Mutating a nanobody against a putative mechanosensitive channel

The target is a putative small-conductance mechanosensitive channel from Sphingomonadaceae, possibly just one domain of it.

Target sequence: MLGTVFLYVDPTADVARIRAKLVEVTTANARWDKRVVLLQVTDHRADALELRCLLSARNAGVAFDLRCDVREAMLDFLRTEMPEALVRGRQRIETAEGAAMVPFTRPSDAAG

Starting nanobody, numbered sequentially along the chain: EVQLVESGGGLVQAGGSLRLSCVASGIGSSIDNMAWYRQPPGNERDWVATIVLDVTGYADSVKGRFTVSRDNAKNTLYLQMNSLEPEDTATYYCWDMLQQIWGQGTLVTVSS

Predicted complex (target, then binder):
């Protein structure tokens, strides 16, 4: 049984590092049936990348629990070790010296 | 059709090394999302290592001794096995995570 976890991250996020963490947390979880773990960028929005994590488990009930475990582990990782990957709003503010991105956190980007 | 063919198995003394190969062929074949498994005689197939693009993961029993890698020009996945132990005796299989296809296997026997 394949299960999906979606994560939404800042477009500048280091996807390779997030992929490495997914492999680490999934391969350490006893609910994983050792068949499939991979992460793909499946969409690019103006303010976020959509990351699809594909995970396998022996049945639907175990797959649901595995998805919950992995989602929580990945969100904890993003919050504590990669806060720059959290989705942020940006305004381009132009000055005589040049332009800068000014990040802010959008309250509506909660689910993954 | 995608096909996977393993090779490089054989008889080796404990403490020795072997390198296994898995060649992928056929239209749409790739080695981007692959894993190695092994089946000891009379036992179930166990996960050994995973490689997803540039991210690797290993079973605890082989960490530090086994290294998975690939050569994209040859469409070939490798498993370098060092410091082999009799418990590593098994038939080794490569696995394509997206196509869900097994190779035919290559036998590794580690004598004490």
């Amino acid at each position: 049984m394949l299960g999906t976890v979606f994560l939404y991250v800042d477009p500048t996020a280091d996807v390779a590092r997030i992929r490495a963490k997914l492999v680490e947390v999934t391969t350490a979880n006893a609910r994983w049936d050792k068949r499939v773990v991979l992460l793909q960028v499946t969409d690019h929005r103006a303010d976020a990348l959509e990351l699809r994590c594909l995970l396998s488990a022996r049945n639907a009930g175990v797959a649901f629990d595995l998805r919950c475990d992995v989602r929580e582990a990945m969100l904890d990782f993003l919050r504590t070790e990669m806060p720059e990957a959290l989705v942020r709003g940006r305004q381009r503010i132009e000055t005589a010296e040049g332009a800068a991105m000014v990040p802010f956190t959008r309250p509506s980007d909660a689910a993954g | 059709e995608v096909q996977l063919v393993e090779s490089g198995g054989g008889l080796v003394q404990a403490g020795g090394s072997l390198r296994l190969s898995c060649v992928a062929s056929g239209i749409g074949s790739s080695i981007d999302n692959m894993a190695w498994y092994r089946q000891p005689p009379g036992n179930e197939r166990d996960w050994v290592a995973t490689i997803v693009l540039d991210v690797t993961g290993y079973a605890d029993s082989v960490k530090g001794r086994f290294t998975v890698s690939r050569d994209n020009a040859k469409n070939t996945l490798y498993l370098q096995m060092n410091s082999l132990e009799p418990e590593d005796t098994a038939t080794y299989y490569c696995w394509d995570m997206l196509q869900q296809i097994w190779g035919q296997g290559t036998l590794v026997t580690v004598s004490s």

All structures and binding effects described here are computed predictions, and none is an experimental measurement.

1. What happens when the binder takes Leu53Phe and Val55Phe in CDR2, with Trp95His in CDR3? The starting design, our template, has no reliable pose, so these residues have no known partners. The modelled interaction gets weaker. The variant is not convincingly placed either, so we cannot say which ring is unwelcome.

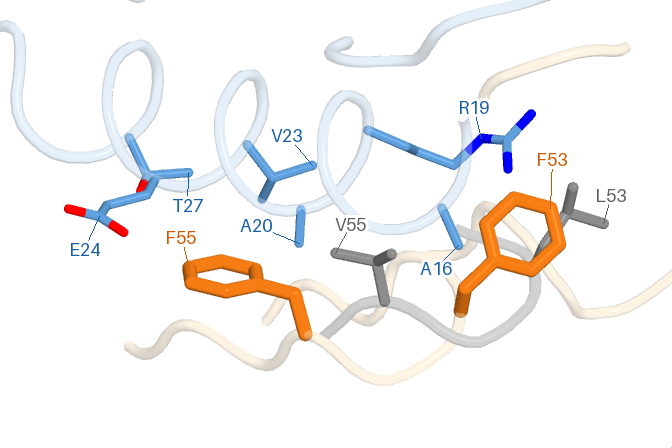
Val55Phe and Leu53Phe near target Arg19, Ala20 and Val23, with old side chains in gray, new ones in orange and target residues in blue. Only one of the repeated predictions is pictured each time, with dashes for its possible hydrogen bonds; the discussion ignores those that don't recur across predictions.

2. How does the binder respond to Val52Asp and Leu53Glu in CDR2, plus Met97Val in CDR3? All three original side chains are hydrophobic, with no established contacts. Predicted binding weakens, and the pose stays uncertain. Neighbouring acids would be costly to bury, though that is only a possible explanation.

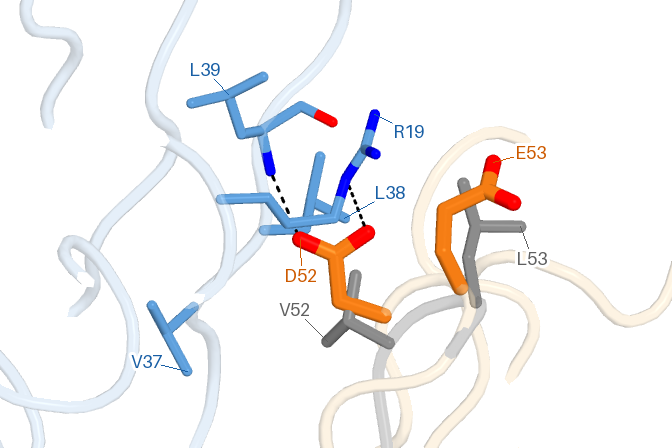
Val52Asp and Leu53Glu with target Arg19, Val37 and Leu38.

3. What about Asn33Glu alone, which lengthens a CDR1 side chain of unknown contacts and gives it a charge? The result is a weaker modelled interaction. Here the loss belongs to a single mutation, but without a dependable pose we cannot tell whether length or charge matters.

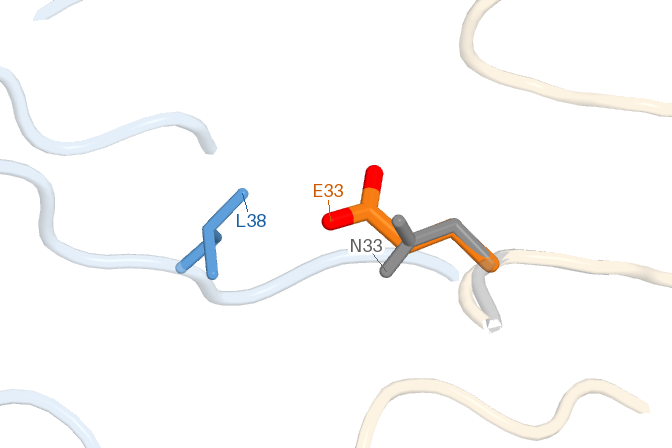
Asn33Glu beside target Leu38.

4. Suppose the binder carries Asn33Asp, an acid of the original size, along with Val55Tyr: what then? Neither old residue has an identifiable partner. The computed interaction is again weaker, and no trustworthy pose emerges. Acids at 33 and aromatics at 55 have each now appeared in more than one weaker variant, though this pair cannot separate their effects.

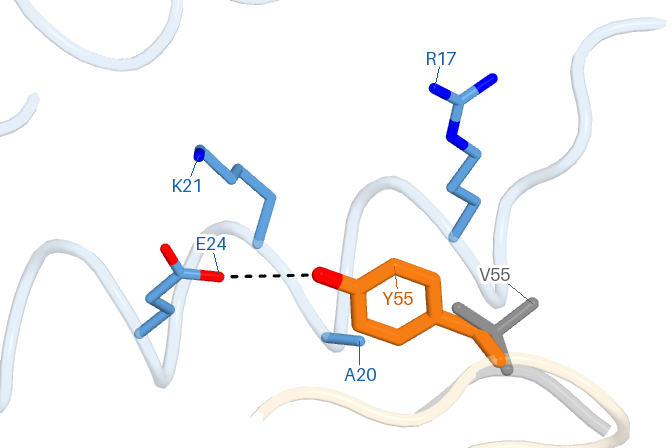
Val55Tyr with target Arg17, Ala20, Lys21 and Glu24.

5. How do Trp95Asp and Met97Glu fare in CDR3? They exchange large, mostly nonpolar side chains, whose contacts are undefined, for acids. Binding is predicted to fall. The binder still has no settled position, so the idea that it misses that nonpolar surface remains a guess.

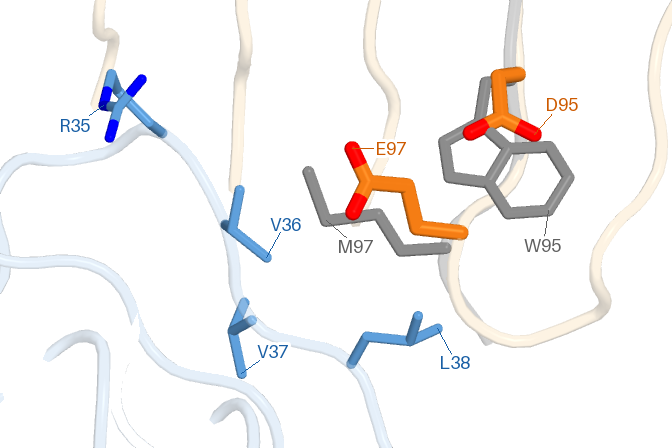
Met97Glu and Trp95Asp along target Arg35, Val36, Val37 and Leu38.

6. What follows from Val52Gln in CDR2 and Leu98Tyr in CDR3? Each replaces an aliphatic residue of unknown role with something larger and more polar. The modelled interaction weakens. With the pose still unresolved, no contacts explain why, and the starting design remains the template.

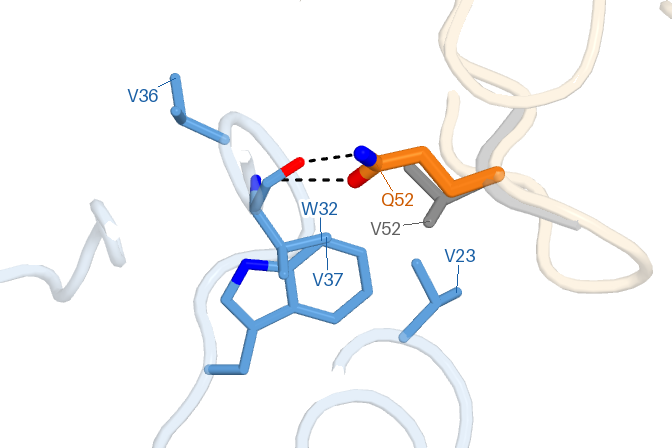
Val52Gln with target Val23, Trp32, Val36 and Val37.

7. What do Asp32Asn in CDR1 and Val55Ala and Gly57Ala in CDR2 do together? They remove a charge, trim a side chain and add a methyl group, at positions with no assigned contacts. The modelled interaction gets stronger, and a confident pose appears. Binder Ala55 rests against Ala20 and Val23 of a target helix, Ala57 meets Thr27 on the same helix, and Asn32 has no consistent partner. Small side chains plausibly let CDR2 lie close to the helix, although no single mutation can claim the gain. This variant becomes the template.

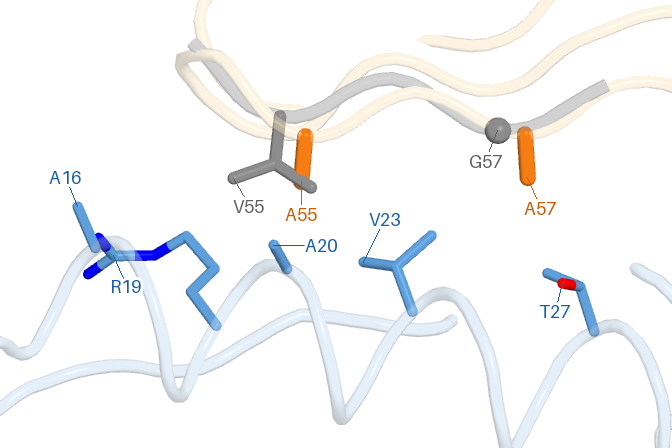
Val55Ala and Gly57Ala with target Ala20, Val23 and Thr27.

8. Where do Thr50Gln, Ala57Val and Leu98Arg take this template? In CDR2, Thr50 grazes target Trp32 and Val37 while Ala57 sits against Thr27; in CDR3, Leu98 leans on target Leu38. The modelled interaction becomes much weaker, and the pose is no longer reliable. All three replacements are larger, and arginine brings a charge to a hydrophobic contact, so crowding or mismatched polarity could be responsible.

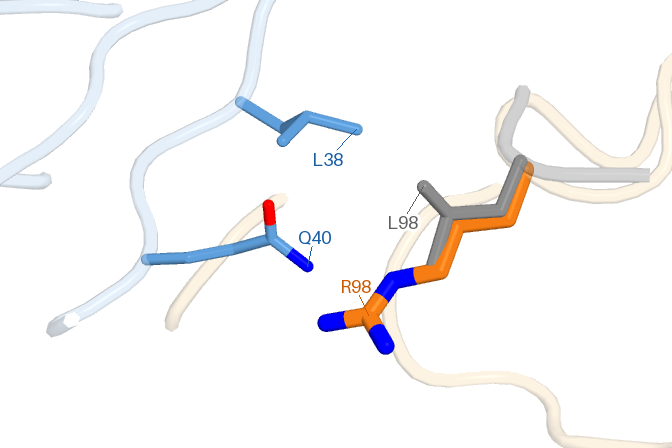
Leu98Arg with target Leu38 and Gln40.

9. What is the effect of charging CDR2 with Leu53Lys and Ala57Asp? Leu53 lies against target Arg19, and Ala57 against Thr27. Predicted binding declines. The binder adopts a different pose, in which Lys53 has no stable partner and Asp57 contacts target Lys34. Lysine may be repelled by Arg19, and aspartate may suit the helix less than alanine does; either could favor the move.

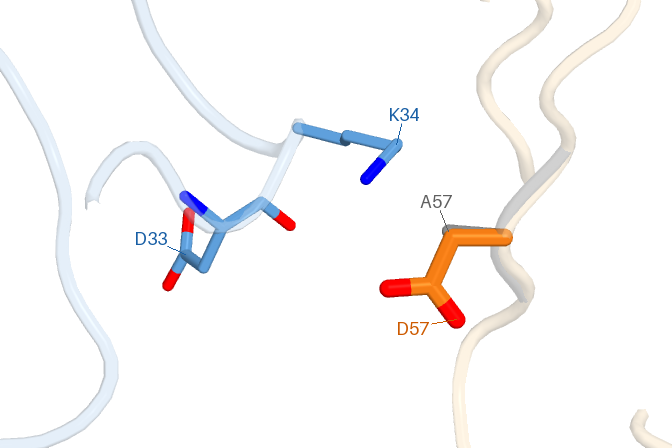
Ala57Asp with target Asp33 and Lys34.

10. What does Val52Tyr do on its own? The binder's valine nestles among Arg19 and Val23 of the target helix and Leu38 of a strand. The computed interaction drops sharply, and the binder can no longer be placed with confidence. The space between helix and strand probably fits a compact hydrophobic group and cannot hold a tyrosine ring.

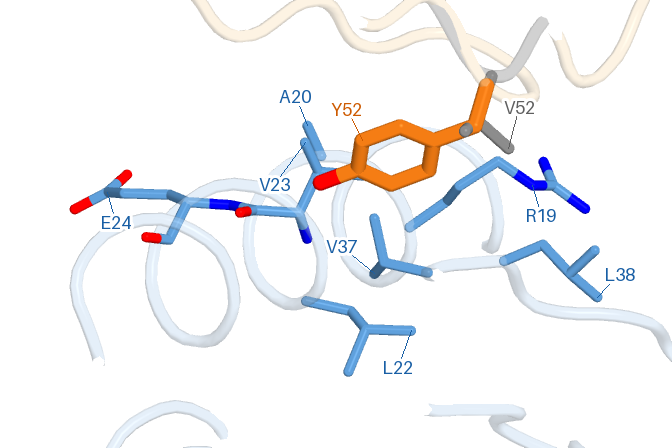
Val52Tyr among target Arg19, Val23, Val37 and Leu38.

11. How does the pair Thr56Ala and Leu98Pro behave? Thr56 in CDR2 only brushes target Val23, whereas Leu98 packs against Leu38. The modelled interaction gets weaker. Ala56 keeps the faint contact, but Pro98 makes no lasting one. Losing the leucine-to-leucine packing seems the likelier cause, and proline may also distort CDR3.

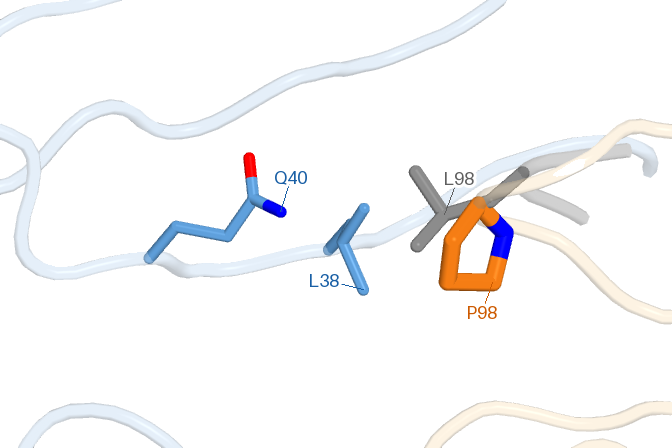
Leu98Pro with target Leu38 and Gln40.

12. And if we combine Asn33Gly, Thr56Leu and Leu98Phe? Binder Asn33 and Leu98 both touch target Leu38, and Thr56 skims Val23. Expected binding goes down. None of the new residues holds a steady contact, and binder Val52 loses its packing against target Arg19. Changing both of these partners of Leu38 may unsettle the wider interface, even though position 98 stays hydrophobic.

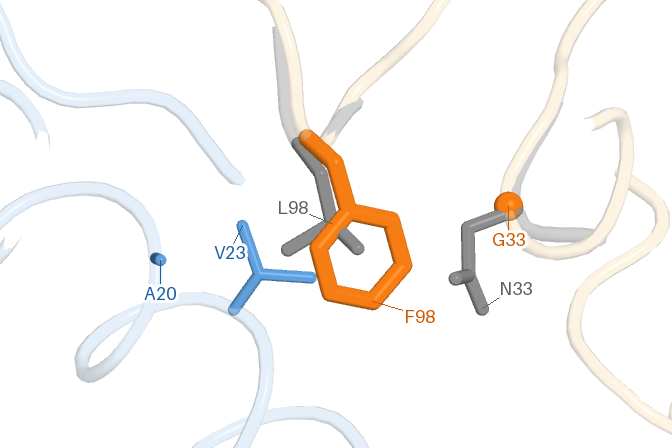
Leu98Phe and Asn33Gly, drawn with target Ala20 and Val23.

13. What comes of Ala55Leu together with Gln100Thr? Ala55 fits against target Ala20 and Val23, while Gln100 in CDR3 makes only glancing contact with Val36. The modelled interaction is far weaker, and no dependable pose survives. Leucine is probably too bulky this close to the helix, consistent with the earlier phenylalanine and tyrosine variants at 55, though Thr100 may contribute.

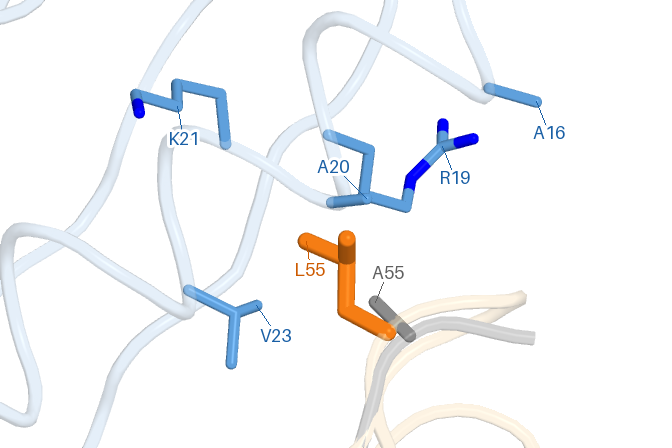
Ala55Leu with target Arg19, Ala20 and Val23.

14. What should we expect from Thr50Phe and Leu98Gln? Thr50 sits at the edge of contact with target Trp32 and Val37, and Leu98 covers Leu38. Predicted binding suffers a large loss, and the pose becomes uncertain. As with glutamine at 50, a bigger side chain may lack room there, but both variants also remove Leu98, so the causes remain entangled.

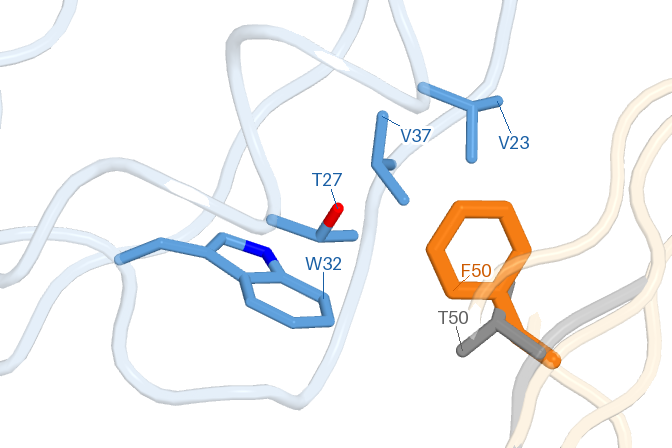
Thr50Phe with target Val23, Thr27, Trp32 and Val37.

15. Does it matter where a side chain branches, as in Leu53Ile? The binder's leucine rests on target Arg19. The modelled interaction grows stronger. Isoleucine keeps that same partner, so the contacts alone do not explain the gain. Branching nearer the backbone may steady the loop or fit the arginine's hydrocarbon stem better. The template now carries Ile53.

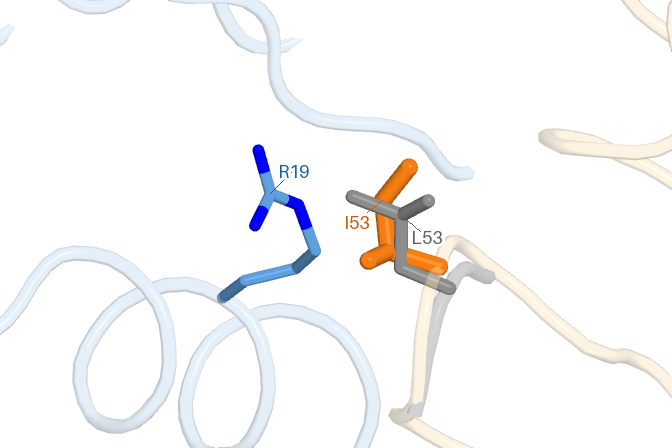
Leu53Ile beside target Arg19.

16. How do Asn33Met and Trp95Tyr change the picture? Asn33 touches target Leu38, and Trp95 forms a hydrogen bond to the backbone of target Arg35. The computed interaction is weaker. Met33 keeps Leu38 and also reaches Gln40, but Tyr95 only grazes Arg35, without the hydrogen bond. Tyrosine probably cannot position a donor where tryptophan does, and that loss may outweigh any added packing.

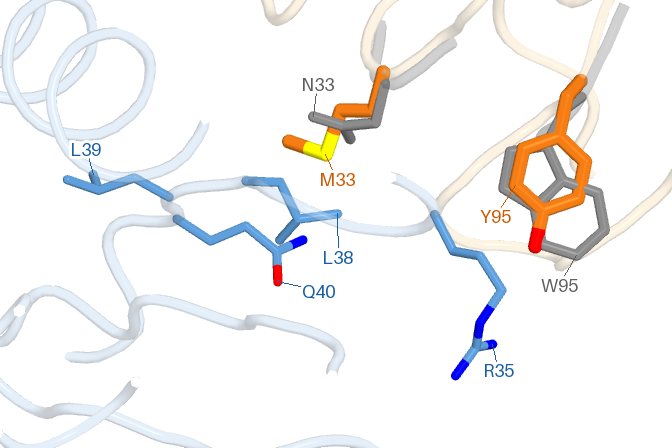
Asn33Met and Trp95Tyr with target Arg35, Leu38 and Gln40.

17. What happens with Ser30Asn in CDR1 and Ile53Tyr in CDR2? Ser30 has no regular contact with the target, and Ile53 lies against Arg19. The modelled interaction becomes much stronger. Asn30 likewise finds no steady partner, while Tyr53 packs on Arg19; elsewhere, binder Val52 gains contact with target Val37, and Met97 with Arg35. An aromatic face suits arginine's flat, charged end, making tyrosine the likelier contributor, although the mutations are not tested apart. Phenylalanine at 53 appeared in a weaker variant, but alongside changes at 55 and 95 that could have masked a benefit. Both new mutations are kept.

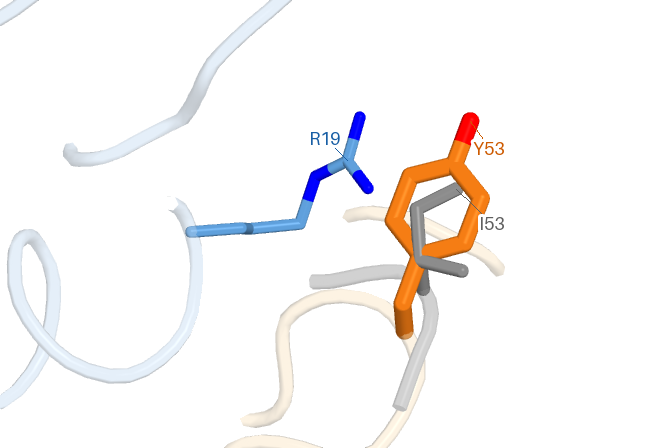
Ile53Tyr beside target Arg19.

That last variant is the best overall, with a confidently modelled interface and far stronger predicted binding than the start. It carries Ser30Asn, Asp32Asn, Leu53Tyr, Val55Ala and Gly57Ala.

Its sequence: EVQLVESGGGLVQAGGSLRLSCVASGIGSNINNMAWYRQPPGNERDWVATIVYDATAYADSVKGRFTVSRDNAKNTLYLQMNSLEPEDTATYYCWDMLQQIWGQGTLVTVSS

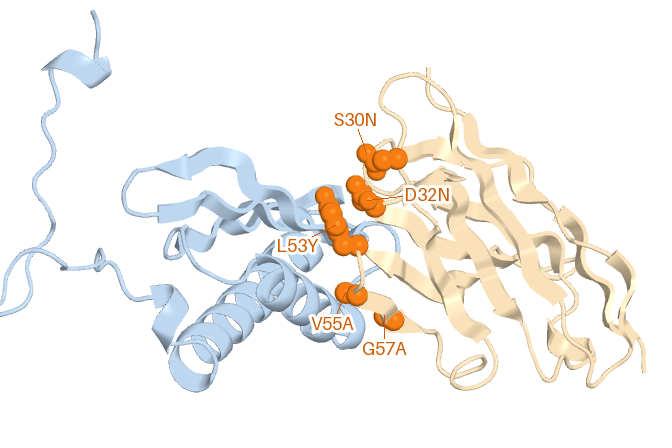
The whole final complex, with the target in pale blue, the binder in pale orange and side chains that differ from the start as orange spheres.

What, then, does this target want? Along its helix, the predictions favor a close, uncharged fit from CDR2: alanine at binder position 55 against Ala20 and Val23, alanine at 57 against Thr27, and compact Val52 among Arg19, Val23 and the strand's Val37. Position 53 accepts more bulk against Arg19, where isoleucine improves on leucine and tyrosine features in the best design.

Along the target's strand and adjoining loop, the predictions favor keeping the original residues. Binder Asn33 and Leu98 cover Leu38, Met97 lies on Arg35 and Val36, and Trp95 hydrogen-bonds to the Arg35 backbone. The binder's framework helps too, with Tyr37 hydrogen-bonding to the backbone of target Lys34 and Trp47 resting on Trp32 and Lys34, though neither is varied here.

The predictions disfavor larger side chains at binder positions 50, 52, 55 and 57, new charges at the interface, and replacing Trp95 or Leu98. Only Val52Tyr and Asn33Glu are shown to be unfavorable on their own; the other cautions are inferred from combined mutations.